# Fitting a nanobody to a RelE/ParE toxin

A tyrosine sits on one of this target's helices, with an arginine next door and a lysine one turn away: an aromatic ring between two positive charges. The protein is a type II toxin-antitoxin system RelE/ParE family toxin from Prevotellaceae, and the binder is a nanobody. Every structure here, and every verdict on whether binding rises, falls or holds, is computed rather than measured.

Target: MVKILLLTPFKEVYRDIATYTLNEYGKTTLRKFTEEFTNITRRLADYPTSSPEEPLLKKLSHRYRSIIFRKNFKIIYRYEETSKVILLVDIWDMRMSTQNLMKKFKKKDCNK

Starting nanobody: QVQLVESGGGMVQPGGSLRLSCAASGFTFLLFDMSWVRRAPGKGPEWVSSIDFLGSDTLYADSVKGRFTISRDNAKNTLYLQMNSLKPEDTALYYCAKISTRGGKQTVDWGQGTQVTVSS

Folding the sequences together gives this model.
């Protein structure tokens, strides 16, 4: 079974989005949000390389992949094949500019 | 205001088991990592175990690995510690802790603790 690890920058972004969801749309919407995330983590554990590589991150030292979450978000992750660990590193709001997303990603030290 | 209320402590013989519970309120429990920390008589705090907000990643101090199991029920806002094969050195006041990290800064909220005493 592949282990899923949530990196600290990922947890911070996830919590920000989840808090916004709760405040703007209520507990029922937050429940659906967390259920969808849980389903994605189960899919990733079963099929860690089933999602496409992220084109915006191709030139970095790690092979980053992405998966759509809640229509407007992408979860950014990488799979460490030797240790059989998936690292969830970031969540992108696809309505933000590409340039801004790249700047924030590199500043978070998520490239390790 | 964060409230963490530990329960389930008590006196038990060596080799016995206890299950600790921590009832959480005043924050959105399912969004935060949680830990158990213990303080033995005359000693400083010792980290025991941590669990991420999904319940998928658990960590244990070497002294308890294989004997203790951390778990959480996000629907009930409750953190658990199953303690098996208890030893006298496990005697301590056990605290539930909420860990908050923002921009590299960590803050911790504590409960009042529940006493575990292991003696013959």
């Amino acid at each position: 079974m592949v282990k899923i690890l949530l990196l600290t920058p990922f947890k911070e972004v996830y919590r920000d989005i989840a808090t916004y969801t709760l405040n703007e749309y209520g507990k029922t919407t937050l429940r659906k949000f967390t259920e969808e995330f849980t389903n994605i983590t189960r899919r990733l554990a079963d099929y860690p390389t089933s999602s496409p590589e992220e084109p915006l991150l191709k030139k970095l030292s790690h092979r980053y992949r992405s998966i759509i979450f809640r229509k407007n978000f992408k979860i950014i992750y990488r799979y460490e094949e030797t240790s059989k660990v998936i690292l969830l590193v970031d969540i992108w709001d696809m309505r933000m500019s590409t340039q801004n997303l790249m700047k924030k990603f590199k500043k978070k030290d998520c490239n390790k | 205001q964060v409230q963490l209320v530990e329960s389930g402590g008590g006196m038990v013989q060596p080799g016995g088991s206890l299950r600790l519970s921590c009832a959480a309120s005043g924050f959105t429990f399912l969004l935060f990592d949680m830990s158990w920390v213990r303080r033995a008589p005359g000693k400083g705090p010792e980290w025991v175990s941590s669990i991420d907000f999904l319940g998928s990643d658990t960590l244990y101090a070497d002294s308890v690995k294989g004997r203790f199991t951390i778990s959480r029920d996000n629907a009930k806002n409750t953190l658990y510690l199953q303690m098996n094969s208890l030893k006298p050195e496990d005697t301590a006041l056990y605290y539930c802790a909420k860990i908050s990290t923002r921009g590299g800064k960590q803050t911790v909220d504590w409960g009042q603790g529940t006493q575990v005493t292991v003696s013959s």

Numbering runs sequentially along each chain, not by an antibody scheme. Each round makes replacements in the template, the best nanobody so far, and is judged against it.

## CDR1 and the target's arginine

Round 1. Binder F32 rests against target R15. Does F32R improve binding?

Prediction: No, it binds worse. No reliable pose emerges, but repulsion between the two arginines is a plausible cause.

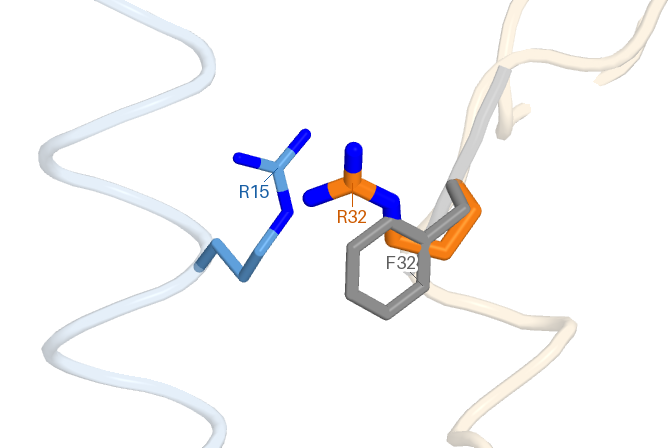
F32R laid onto the template's pose near target R15, with the old side chain gray, the new one orange and the target blue. Only one of the repeated predictions is pictured each time, with dashes for its possible hydrogen bonds; the text counts only contacts that most of the models share.

Round 2. If F32D put a negative charge in place of that ring beside target R15, would binding suffer?

Prediction: Yes, it would, and the pose is uncertain. With both charges losing, the arginine probably prefers a flat ring to lie against.

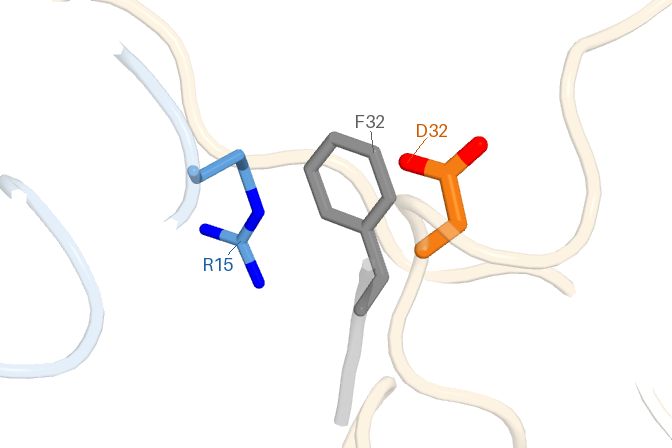
F32D beside target R15.

Round 3. Binder L31 touches target Y14, R15 and A18, and its backbone hydrogen-bonds to R15, also F32's partner. Is L31G with F32K likely to hurt?

Prediction: Yes, badly. The nanobody cannot be placed with confidence. Both replacements remove hydrophobic surface, though their shares of the damage are unknown.

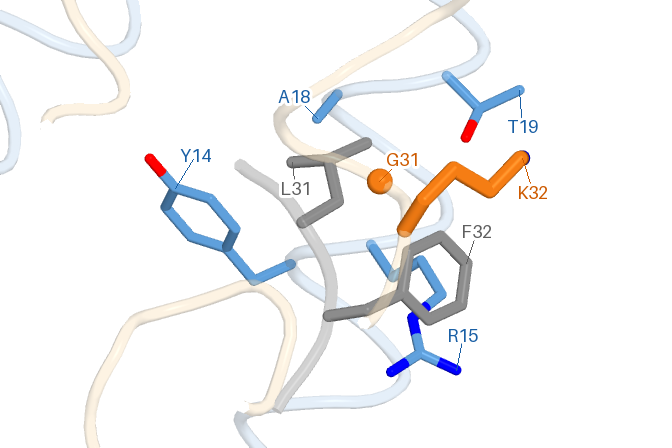
L31G and F32K with target Y14, R15, A18 and T19.

## CDR2 and the target's strand

Round 4. Binder D52 only grazes target L6 and K11. Is D52T better, worse or equivalent?

Prediction: Equivalent. Threonine finds no steady partner, while binder L31 loses target Y14 and binder L54 loses target L6. The aspartate seems dispensable, but a tie leaves the template unchanged.

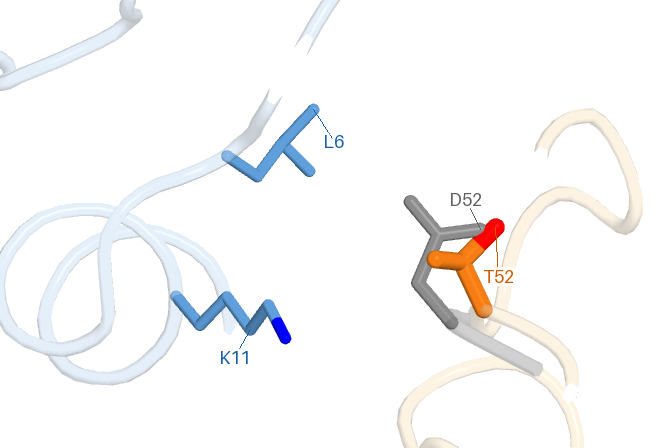
D52T near target L6 and K11.

Round 5. Binder S56 brushes target I4, and binder D57 forms a salt bridge with target K3. S56M plus D57Q: gain, loss or wash?

Prediction: A wash. Methionine settles against target I4 and T41, while glutamine meets target L5 and hydrogen-bonds to the backbone of L6. These additions may be offset by losing the salt bridge and the packing of binder D33 and T101 on target K11 and T8, respectively.

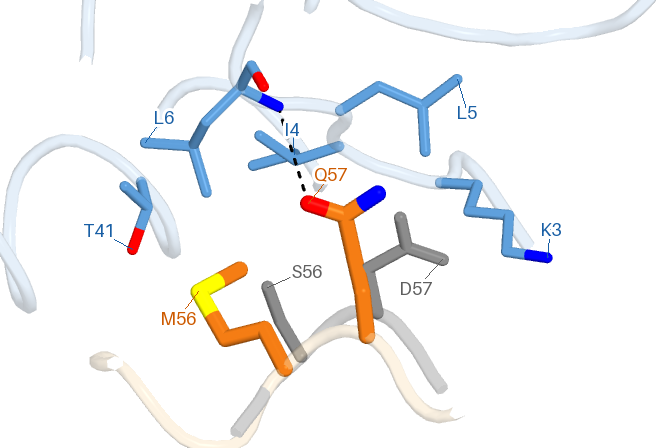
S56M and D57Q with target K3, I4, L5, L6 and T41.

## CDR1 and CDR2 against the helices

Round 6. Binder D33 pairs its charge with target K11, and binder F53 lies against target L6, K11 and Y14. After D33Y and F53W, is binding tighter or looser?

Prediction: Much looser, with no dependable pose. The lost charge, crowding by larger side chains, or both could be responsible.

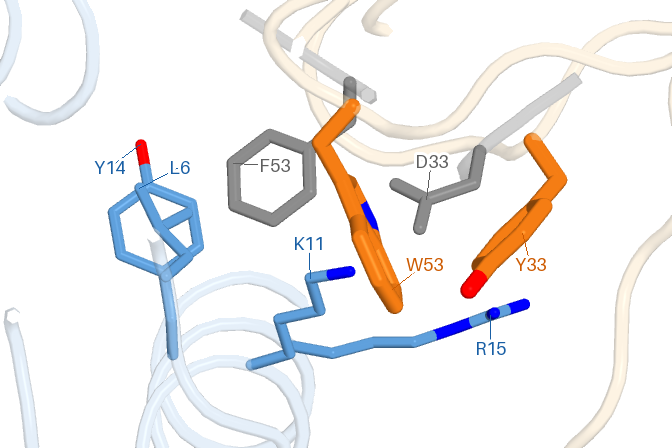
D33Y and F53W with target L6, K11, Y14 and R15.

Round 7. Binder L30 just reaches target T34. Does L30N make the nanobody bind better?

Prediction: Yes, binding goes up, and L30N enters the template. Asparagine still only skims T34, but binder L54 gains target I4 and T41, and binder S56 hydrogen-bonds to the I4 backbone. The benefit may come from a shift in how CDR2 sits.

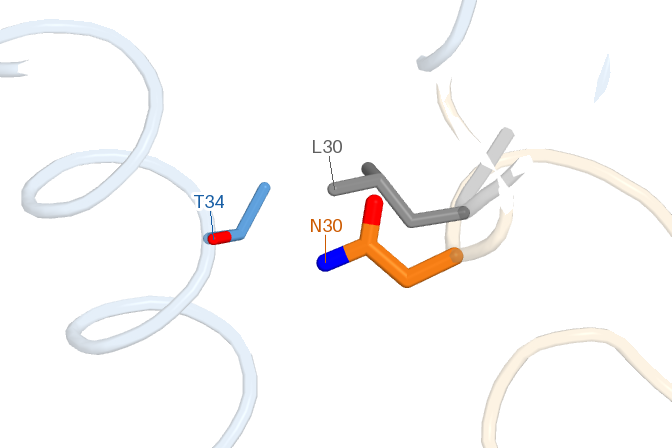
L30N beside target T34.

Round 8. Binder L31 covers target Y14, R15 and A18. Would binding suffer with L31D?

Prediction: Yes, severely. No trustworthy pose results. Burying a carboxylate on this patch probably costs more than the nearby arginine can repay.

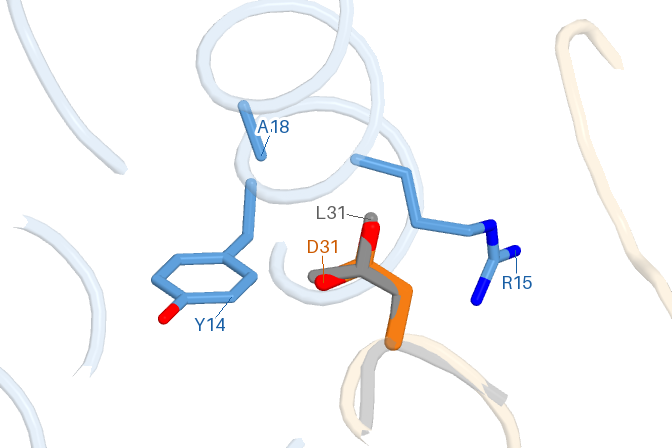
L31D laid onto the template's pose, with target Y14, R15 and A18.

Round 9. Binder L54 now nestles against target I4, L6 and T41. Is L54G likely to harm the interaction?

Prediction: Yes, greatly, and the pose is unresolved. Glycine presumably leaves this largely hydrophobic surface uncovered, and may also loosen the loop.

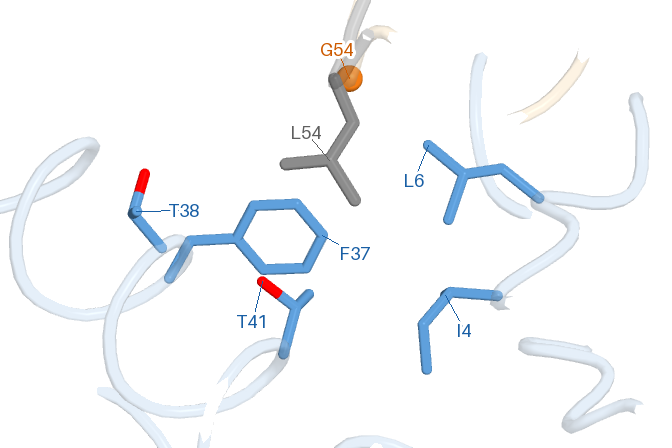
L54G with target I4, L6, F37, T38 and T41.

Round 10. Binder F53 contacts target L6, K11 and Y14, while S100 in CDR3 has no lasting partner. Is F53L with S100N better, worse or equivalent?

Prediction: Better, and both join the template. Leucine keeps the ring's partners, asparagine finds none, and binder D33 stops packing against target K11. A smaller side chain at 53 might fit more comfortably, but the contacts don't explain the gain, and neither replacement can claim it alone.

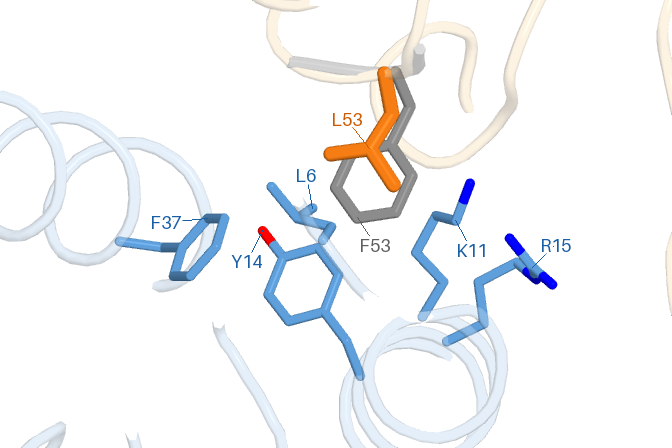
F53L among target L6, K11, Y14, R15 and F37.

## Across CDR2 and CDR3

Round 11. Binder S56 hydrogen-bonds to the backbone of target I4. A quick check on S56L: gain, loss or wash?

Prediction: A wash, so serine stays. Leucine gives up the bond and scarcely reaches I4, while binder D33 regains its packing against target K11. The bond appears not to be essential.

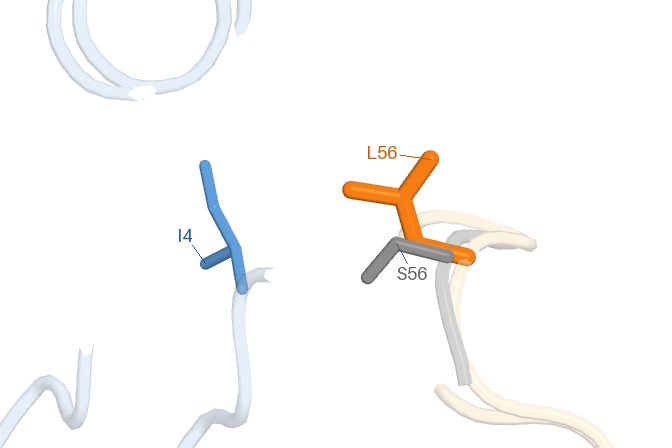
S56L beside target I4.

Round 12. In CDR3, binder T101 makes a backbone hydrogen bond to target R15. After T101S, does the nanobody hold on more or less tightly?

Prediction: Apparently neither. Serine keeps the bond, as makes sense for a contact through the main chain. The template retains threonine.

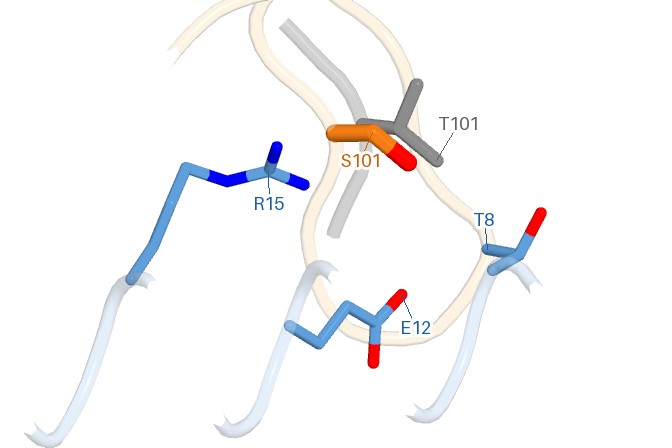
T101S with target T8, E12 and R15.

Round 13. In this template, binder L54 sits against target L6, F37 and T41. Does L54Y strengthen binding?

Prediction: No, it binds far worse. Without a convincing pose the reason is a guess, but tyrosine may be too bulky and rigid for the space between strand and helix.

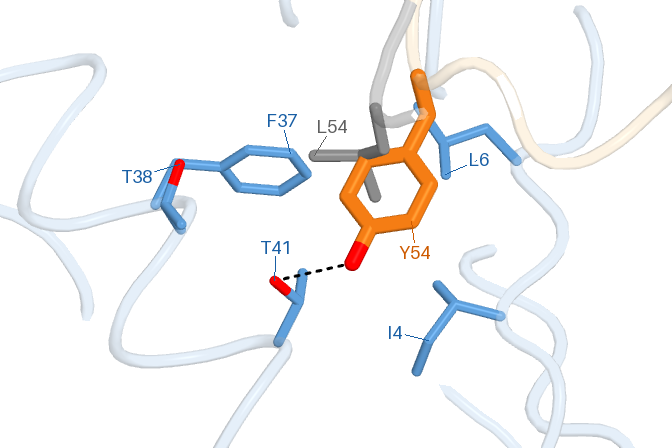
L54Y with target I4, L6, F37, T38 and T41.

Round 14. Binder L53 leans on target L6, K11 and Y14. If L53Q were made, would binding suffer?

Prediction: Yes, heavily, and no clear pose remains. Glutamine is close to leucine in size, so the likely problem is a polar amide where the target offers mostly hydrocarbon.

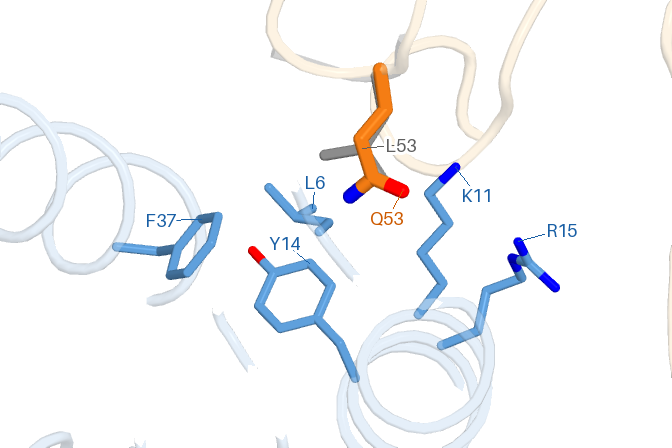
L53Q among target L6, K11, Y14, R15 and F37.

Round 15. Binder T101 holds target R15 through a backbone hydrogen bond. Is T101D likely to hurt?

Prediction: No, the interaction probably stays the same. The bond survives and no salt bridge appears, again suggesting that this side chain matters little. Threonine stays.

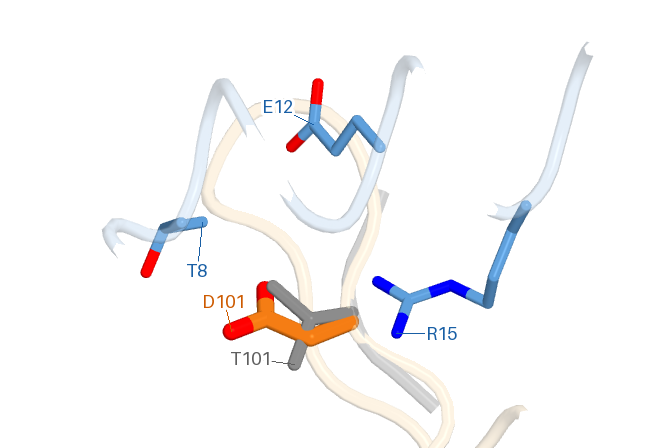
T101D with target T8, E12 and R15.

Round 16. Binder Q106, in CDR3, makes no sustained contact with the target. Is Q106K better, worse or equivalent?

Prediction: Better, and it is carried forward. Lysine has no steady partner either, but binder D33 now packs against target K11, and binder T101 against target T8. The effect looks indirect, perhaps through the loop's shape.

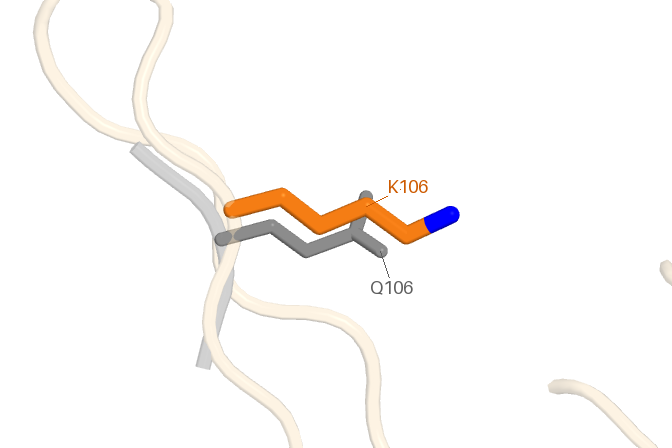
Q106K, with no target residue close enough to draw.

Round 17. Binder L54 still meets target L6, F37 and T41. L54M: gain, loss or wash?

Prediction: A loss. Methionine reaches the same residues, so contacts alone don't account for it. Branched leucine may fit more snugly and give up less freedom on binding.

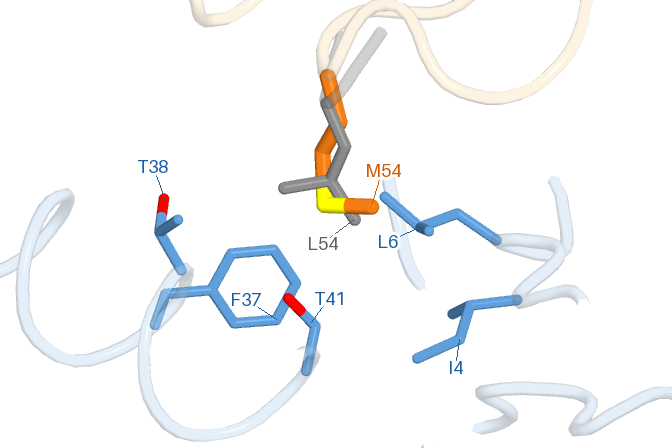
L54M with target I4, L6, F37, T38 and T41.

Round 18. Binder R102 lightly touches target E12 and D16. After R102N, is binding stronger or weaker?

Prediction: Weaker, it seems. Asparagine makes no stable contact, binder T101 loses target T8 and R15, and binder G103 loses its backbone hydrogen bond to target E12. Arginine's charge may hold the loop near this acidic patch.

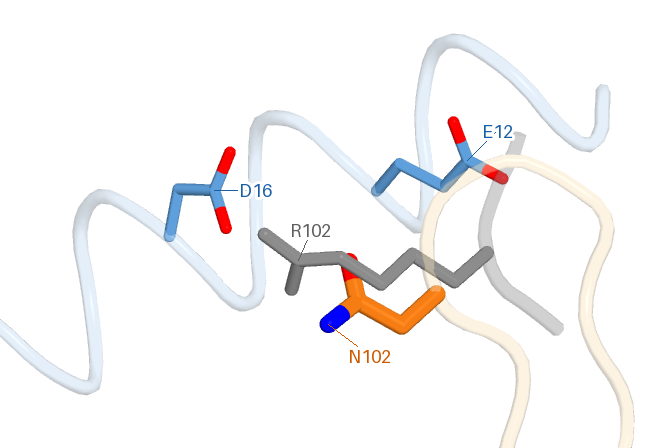
R102N near target E12 and D16.

Round 19. With K106 in the template, binder L54 rests on target L6, F37 and T41. Does L54Y improve binding in this setting?

Prediction: No, it binds far worse. Tyrosine keeps those partners, adds target I4 and hydrogen-bonds to T41. However, binder N30 loses the hydrogen bond and packing it has by now with target T34, and binder D57 stops packing against target K3. Making room for the ring may displace the rest of the interface.

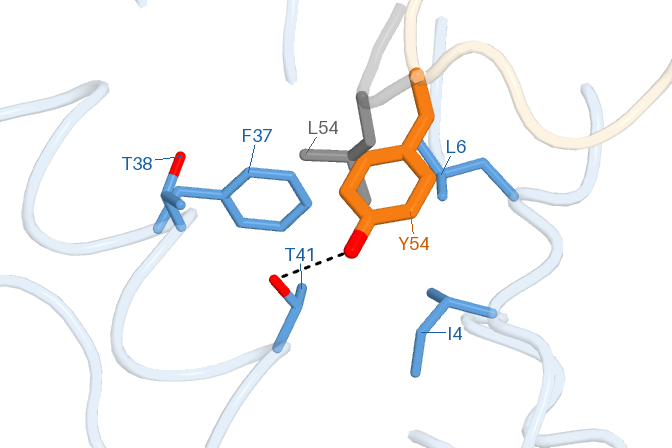
L54Y amid target I4, L6, F37, T38 and T41.

## The whole interface

The best design carries L30N, F53L, S100N and Q106K. It is predicted to bind far better than the start, and its interface is modelled with confidence.

Final nanobody: QVQLVESGGGMVQPGGSLRLSCAASGFTFNLFDMSWVRRAPGKGPEWVSSIDLLGSDTLYADSVKGRFTISRDNAKNTLYLQMNSLKPEDTALYYCAKINTRGGKKTVDWGQGTQVTVSS

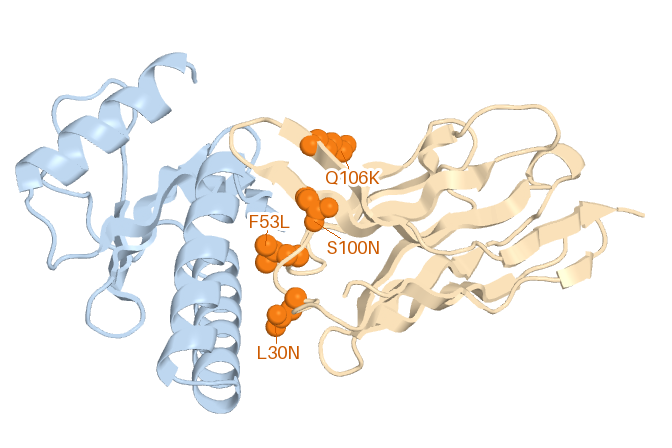
The final complex, with the target pale blue, the binder pale orange and the side chains that differ from the start as orange spheres.

The predictions favor a hydrophobic core of binder leucines: L31 on target Y14, R15 and A18, L53 on target L6, K11 and Y14, and L54 on target L6, F37 and T41. Beside them, binder F32 lays an aromatic ring against target R15.

Around that core, the favored design pairs binder D33 and D57 with target K11 and K3, though the K3 bridge appears replaceable. It has asparagine at 30 for target T34, arginine at 102 near target E12 and D16, and lysine at 106 away from direct contact. Binder positions 52, 56 and 101 tolerate the replacements tried.

The predictions argue against a charge at 32, aspartate at 31, a polar side chain at 53, and trading away the arginine at 102. At 54, smaller, bulkier and more flexible side chains all fall short of leucine.